# Reshaping an antibody's loops against a JetD protein

The starting design was an antibody Fv modelled against a Wadjet protein JetD C-terminal domain-containing protein from Microcoleus anatoxicus, possibly just one domain of it.

Target: MQQTPLYYWGDLDAQGFEILSQFRGYFPQTRSLFMDRTTFDRFFENDEGSVSHVAVALHLTPEEQAGYDLVKEHNWRLEQEKIPQRYVLERLPALLREE

Starting design: VH: EVQLVESGGGLVQPGGSLRLSCAASGFTLSTYQMHWVRQAPGKGLEWVASILPIISRISYADSVKGRFTISADTSKNTAYLQMNSLRAEDTAVYYCARNSLDDDGRYIFGFVYWGQGTLVTVSS VL: DIQMTQSPSSLSASVGDRVTITCRASQSSDIEVAWYQQKPGKAPKLLIYSDSNLQSGVPSRFSGSRSGTDFTLTISSLQPEDFATYYCQQEDILPFTFGQGTKVEIK

The two are predicted to dock like this:
């Protein structure tokens, strides 16, 4: 049976990556969207996140883990709504074709 | 050929509810961003809500947040707008609309396809 | 929120005239603008997207441009079928917003 790929896109902050990890615990095929370092660097405007006390190992790729560590260490947040629609739609077709 | 057909409009009292449908044909709804846009009689266009089903991106205008819910049923290739707690100022023709792709497969940042609209009248 | 303010709200012009409609964004932002034409009783029709790209099937007398936060739709030689209301829209920054419209009347 072919399954539709599962995508997750949350805020780029500690909680967003922690939720991604929880979701991936149930659905290992989950792919994050627009939670990468390039996206963060381009649109981050020095917003503060909420402090996270999570200490357990997370279900993150090496790239996702690096992003998590960065935003958790500095208590940073990039809300997903601050990522422009153009940025999303320009990149979405290519991302959906990557398998 | 892409077609969008709205239905479900009608006369409703303030505080009432309606569900609008946008039946899509000629494309698979789940991978395209769909929008609801309304136009009060004699007035301009107002964006209401959007959904991109495959990544579950949903957004609303402030004027409808908490009262309207956009959704999609991919098995029926149909988008919906559930409108609750209706007010007189919600009286409008409601259009569904879709972005498109150009010849290179890039999104056209504009609403290329529109339905014919369905009238919602909220009146005592 | 980004408000899109159109000017003028209406205008009258003769066939053959050059017509210019301006839309101003309330904030300096990395947005691009679409332009729509709407005739009475009909759904809007996309003319221009991404400031200056002509949509397929739209006559070449329509063009778009920008300068800073000012976006312009130009009809180089007005035709009788161009009698309509025109709207600008940004769909980059939530909430997506339309200008209030410009009604073009043929003298």
């Amino acid at each position: 049976m072919q399954q539709t790929p599962l995508y997750y896109w949350g805020d780029l902050d500690a909680q967003g990556f922690e939720i991604l990890s929880q979701f991936r615990g149930y659905f290992p095929q989950t792919r994050s969207l627009f939670m990468d370092r390039t996206t963060f660097d381009r649109f981050f405007e020095n917003d503060e996140g909420s402090v996270s006390h999570v200490a357990v190992a997370l279900h993150l790729t090496p790239e996702e883990q690096a992003g998590y560590d960065l935003v958790k260490e500095h208590n940073w947040r990039l809300e997903q709504e601050k990522i422009p629609q153009r940025y999303v739609l320009e990149r979405l077709p290519a991302l959906l074709r990557e398998e | 050929e892409v077609q969008l057909v709205e239905s479900g409009g009608g006369l409703v009292q303030p505080g009432g509810s309606l569900r609008l449908s946008c039946a899509a044909s000629g494309f698979t709804l789940s991978t395209y961003q769909m929008h609801w846009v309304r136009q009060a009689p004699g007035k301009g266009l107002e964006w209401v809500a959007s959904i991109l089903p495959i990544i579950s991106r949903i957004s609303y205008a402030d004027s409808v947040k908490g009262r309207f819910t956009i959704s999609a049923d991919t098995s029926k290739n149909t988008a919906y707008l559930q409108m609750n707690s209706l007010r007189a100022e919600d009286t409008a023709v409601y259009y569904c609309a879709r972005n498109s792709l150009d010849d290179d497969g890039r999104y056209i940042f504009g609403f290329v396809y529109w339905g014919q609209g369905t009238l919602v009248t909220v009146s005592s | 929120d980004i408000q899109m303010t159109q000017s003028p709200s209406s205008l009258s012009a003769s066939v053959g005239d050059r017509v210019t409609i301006t839309c101003r964004a309330s904030q300096s932002s990395d947005i691009e603008v679409a332009w729509y034409q709407q005739k009475p009783g009909k759904a809007p029709k996309l003319l221009i997207y991404s400031d200056s790209n002509l949509q397929s099937g739209v006559p070449s007398r329509f063009s778009g441009s920008r300068s800073g936060t000012d976006f312009t739709l130009t009809i180089s030689s007005l035709q009788p079928e161009d009698f309509a209301t025109y709207y600008c829209q940004q769909e980059d920054i939530l909430p997506f917003t339309f200008g209030q419209g410009t009604k073009v009347e043929i003298k």

The heavy-chain CDR-H2 and CDR-H3 loops covered a hydrophobic patch including target Tyr7, Trp9, Leu33, Leu89, Leu92 and Leu96. Beside it, light-chain loops met target Glu81, Pro84, Gln85 and Arg86, while heavy-chain Gln33 and Arg57 hydrogen-bonded to Gln85. Numbering is sequential along each chain.

All structures and binding effects here were computed, not measured. Each variant was compared with the reference, the best design up to that point.

## 1. Heavy-chain Tyr107Phe

The predicted binding verdict for Tyr107Phe in CDR-H3: worsened. The tyrosine had rested against target Leu89, and the variant could not be placed reliably. Only a hydroxyl was removed, and that hydrophobic contact does not explain why it mattered.

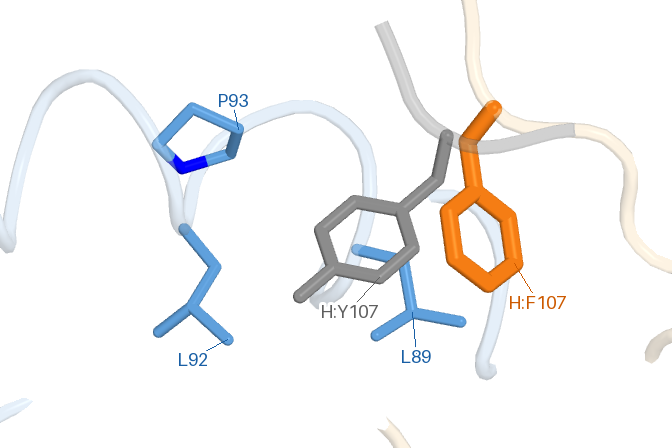
Heavy-chain Tyr107Phe near target Leu89, Leu92 and Pro93, with the old side chain gray, the new one orange and the target blue. Each close-up shows one of several predicted models, with close polar atoms joined by dashes; a bond that most other predictions lack is treated as absent in the text.

## 2. Light-chain Glu32Met

Under Glu32Met in CDR-L1, modelled binding was essentially unaffected. Methionine still lay against target Arg86 but could not form glutamate's salt bridge, while heavy-chain Thr31 picked up target Leu96. The bridge was apparently dispensable, or its loss was offset.

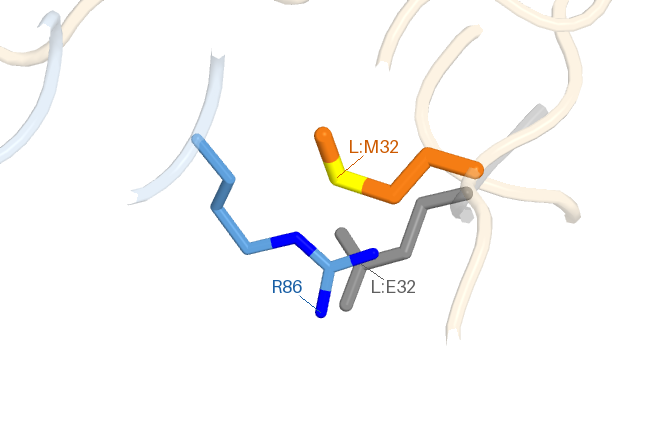
Light-chain Glu32Met beside target Arg86.

## 3. Heavy-chain Ile54Phe

Ile54Phe in CDR-H2 was a predicted loss for binding. Isoleucine had touched target Leu96, and the ring added Tyr7 and Leu92. Heavy-chain Thr31 and Tyr107 gained contacts too. Touching more did not help, perhaps because the bulky ring fitted awkwardly.

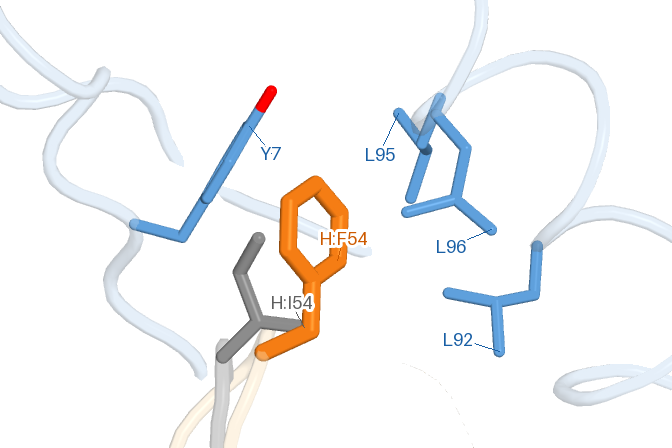
Heavy-chain Ile54Phe with target Tyr7, Leu92, Leu95 and Leu96.

## 4. Light-chain Ser50Asn

With Ser50Asn in CDR-L2, computed binding stayed about level with the reference. Serine had only grazed target Arg86, and asparagine made no lasting contact, so little seemed to be at stake.

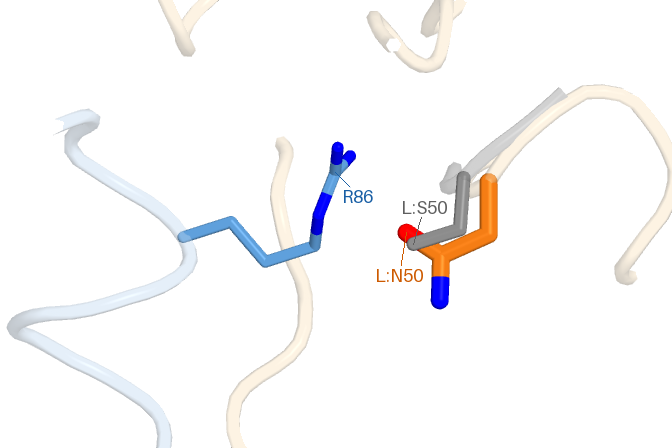
Light-chain Ser50Asn near target Arg86.

## 5. Light-chain Asp92Asn

In silico, Asp92Asn in CDR-L3 raised affinity, and this variant became the reference. Asparagine gave up the salt bridge and packing with target Arg86 but kept the hydrogen bonds to the backbone of Gln85 and Arg86. It added another to Gln85's backbone, while heavy-chain Arg57 reached the backbone of target Gln80. An amide can donate hydrogen bonds as well as accept them, which may suit this stretch better than a carboxylate.

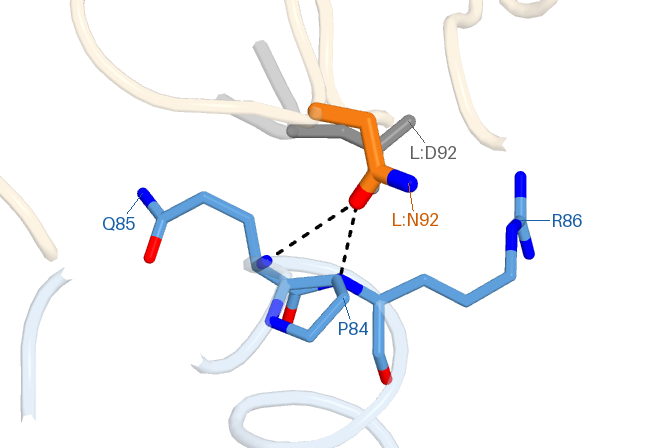
Light-chain Asp92Asn with target Pro84, Gln85 and Arg86.

## 6. Heavy-chain Ile55Tyr

For Ile55Tyr in CDR-H2, the computed verdict was much weaker binding. Isoleucine had nestled among target Tyr7, Trp9, Leu33 and Leu92, whereas the variant had no dependable docking. That pocket probably could not take a long ring with a polar tip.

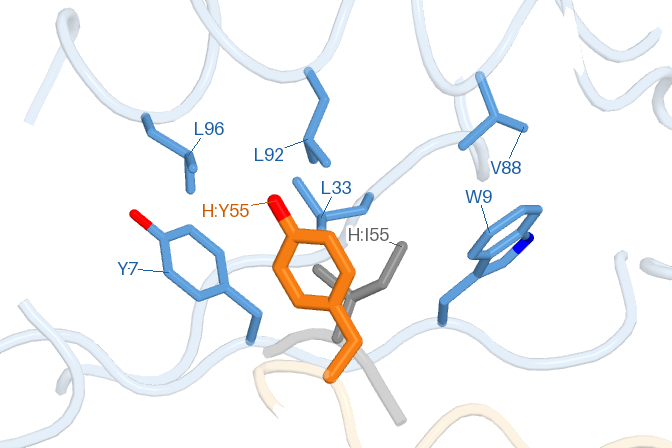
Heavy-chain Ile55Tyr amid target Tyr7, Trp9, Leu33, Val88, Leu92 and Leu96.

## 7. Light-chain Glu32Asp

Under Glu32Asp in CDR-L1, predicted binding was better, and the substitution was carried forward. Aspartate kept the salt bridge to target Arg86 without glutamate's packing against it, and light-chain Ser50 lost a hydrogen bond it had been making to that arginine. Those losses do not explain the gain, though a shorter side chain may have fitted more easily.

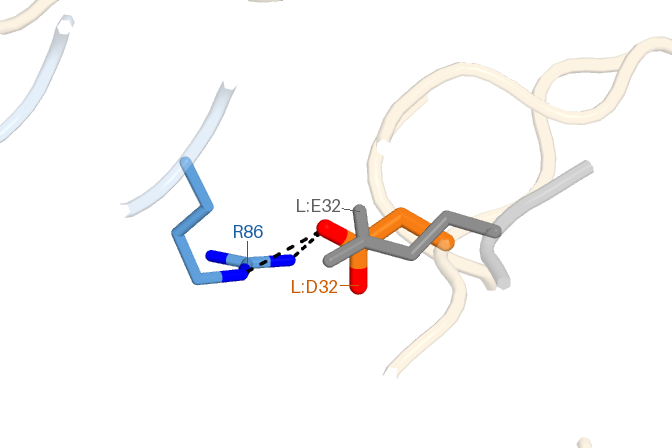
Light-chain Glu32Asp beside target Arg86.

## 8. Heavy-chain Met34Ile, Ser59Leu and Asp103Glu

Together, Met34Ile in CDR-H1, Ser59Leu in CDR-H2 and Asp103Glu in CDR-H3 were a predicted gain, and all three joined the reference. Leucine leaned against target Glu81, where serine had made no regular contact. Positions 34 and 103 did not engage the target before or after. The added packing may have helped, but no substitution was tested alone, so none can take the credit.

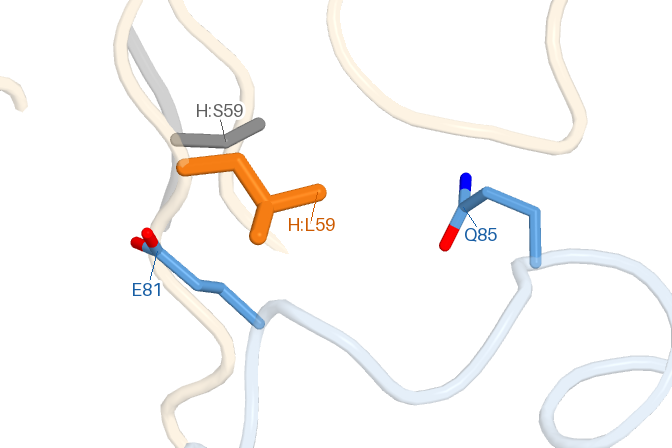
Heavy-chain Ser59Leu near target Glu81 and Gln85.

## 9. Heavy-chain Arg57Met with light-chain Glu91Ser and Asn92Asp

Combining Arg57Met in CDR-H2 with Glu91Ser and Asn92Asp in CDR-L3 sent modelled binding down. Methionine lay against target Trp9 and Gln85 but lacked arginine's hydrogen bonds to Gln85 and the backbone of Gln80 and Ile83. Light-chain position 91 only brushed Gln85 either way, and Asp92 regained its salt bridge to Arg86. Heavy-chain Leu59 lost target Glu81. This variant alone could not apportion the blame.

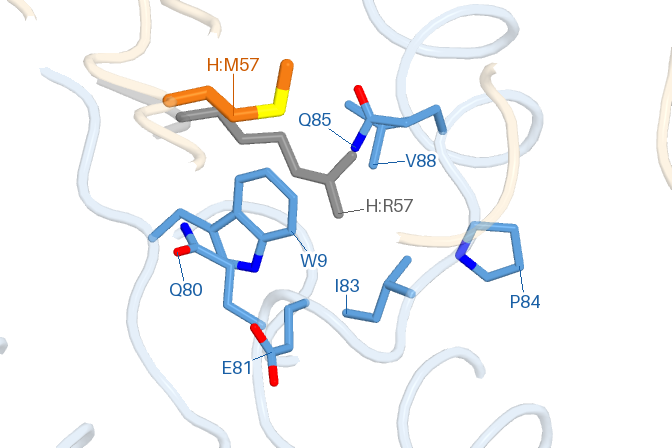
Heavy-chain Arg57Met with target residues including Trp9, Gln80, Ile83 and Gln85.

## 10. Heavy-chain Leu52Arg

Leu52Arg in CDR-H2 was expected to lower affinity sharply. Leucine had sat against target Leu92, and with arginine no trustworthy complex emerged. Pushing a charge into a leucine-rich surface was the likely cost.

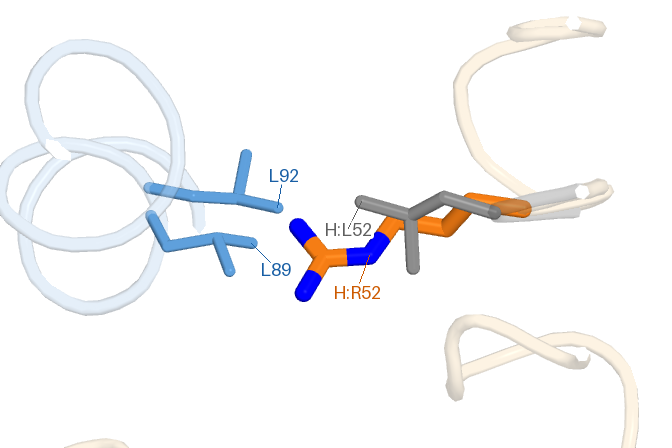
Heavy-chain Leu52Arg, laid onto the earlier design's pose, near target Leu89 and Leu92.

## 11. Light-chain Ser52Asp

The predicted verdict for Ser52Asp in CDR-L2: steady. Neither residue held any contact with the target, so the new charge presumably had little to act on.

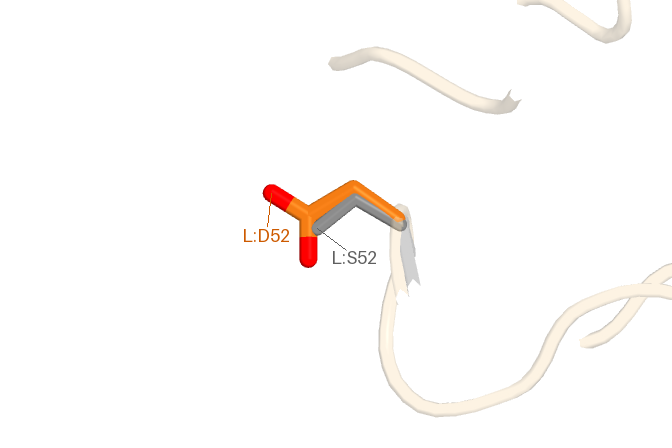
Light-chain Ser52Asp, with no target residue close enough to draw.

## 12. Light-chain Asp32Gly

Under Asp32Gly in CDR-L1, computed binding hardly changed, and aspartate stayed. Glycine lost the salt bridge and merely skimmed target Arg86, but light-chain Glu91 formed a bridge in its place. Arg86 seemed able to switch partners.

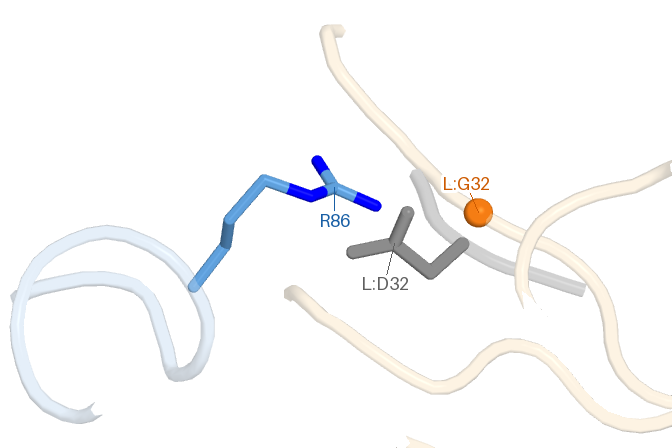
Light-chain Asp32Gly beside target Arg86.

## 13. Heavy-chain and light-chain junction: light-chain Phe96Trp

Phe96Trp in CDR-L3 was roughly binding-neutral in the model. Both rings lay against target Gln85, suggesting room for a larger aromatic but no reward for it.

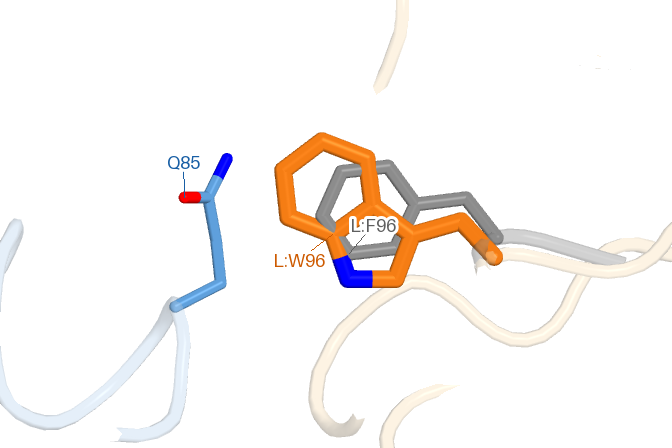
Light-chain Phe96Trp beside target Gln85.

## 14. Heavy-chain Ile54Trp

With Ile54Trp in CDR-H2, predicted binding fell below the reference. Isoleucine by now touched target Tyr7 and Leu96. Tryptophan added Leu92 and Leu95, but heavy-chain Arg57 lost its hydrogen bond to Gln85. As with phenylalanine, extra bulk may have disturbed how the loop sat.

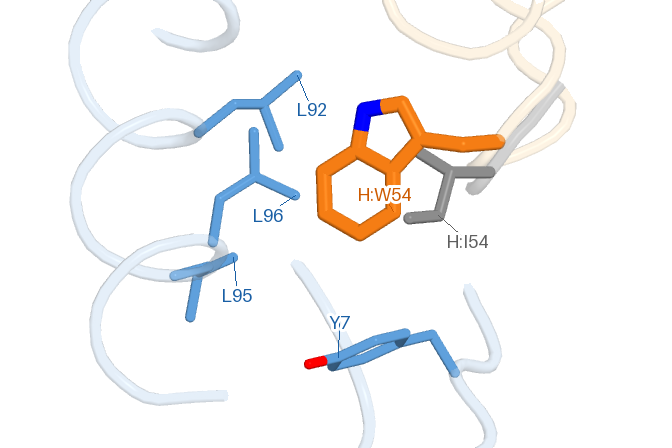
Heavy-chain Ile54Trp with target Tyr7, Leu92, Leu95 and Leu96.

## 15. Heavy-chain Arg57Met

In silico, Arg57Met alone in CDR-H2 lowered affinity. Methionine again met target Trp9 and Gln85 without the hydrogen bonds to Gln80, Ile83 and Gln85, and a new contact between heavy-chain Gln33 and target Leu89 did not compensate. Arginine's polar tip evidently mattered, and its removal could account for the decline in variant 9.

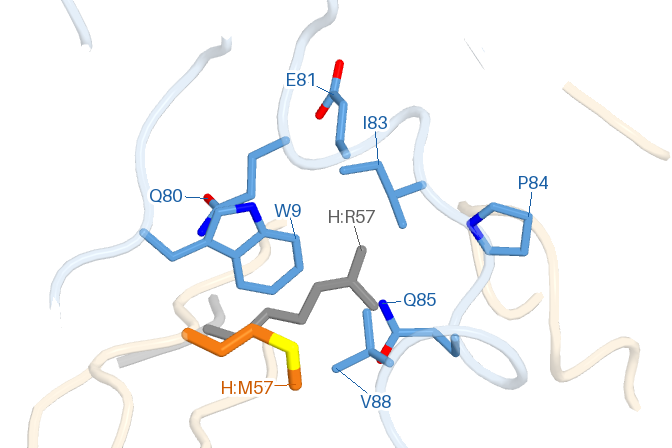
Heavy-chain Arg57Met with target residues including Trp9, Gln80, Ile83 and Gln85.

## What this target wants

The best design was variant 8, carrying light-chain Glu32Asp and Asp92Asn with heavy-chain Met34Ile, Ser59Leu and Asp103Glu. It was predicted to bind far better than the start, though its modelled interface was only moderately certain.

Final design: VH: EVQLVESGGGLVQPGGSLRLSCAASGFTLSTYQIHWVRQAPGKGLEWVASILPIISRILYADSVKGRFTISADTSKNTAYLQMNSLRAEDTAVYYCARNSLDEDGRYIFGFVYWGQGTLVTVSS VL: DIQMTQSPSSLSASVGDRVTITCRASQSSDIDVAWYQQKPGKAPKLLIYSDSNLQSGVPSRFSGSRSGTDFTLTISSLQPEDFATYYCQQENILPFTFGQGTKVEIK

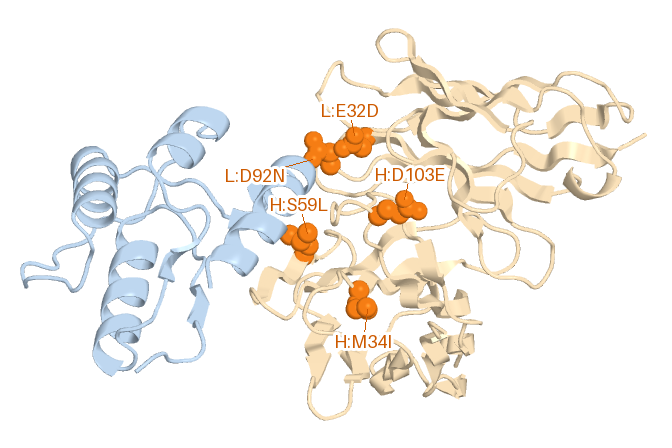
The final complex, with the target pale blue, the binder pale orange and side chains that differ from the start as orange spheres.

On the hydrophobic patch, the predictions favored aliphatic side chains at heavy-chain Leu52, Ile54 and Ile55, with Tyr107 over target Leu89, Leu92 and Pro93. Heavy-chain Phe109 also lay against target Arg86 and Leu89, but was never varied.

Along target Gln80 to Arg86, they favored hydrogen bonding, especially to the backbone, from heavy-chain Arg57 and light-chain Asn92. Individual salt bridges to Arg86 seemed less important: light-chain position 32 did well with a short residue, charged or not. Light-chain position 96 accepted either aromatic tried.

The predictions argued against aromatics at heavy-chain positions 54 and 55, arginine at 52, and removing either Tyr107's hydroxyl or Arg57's hydrogen-bonding tip.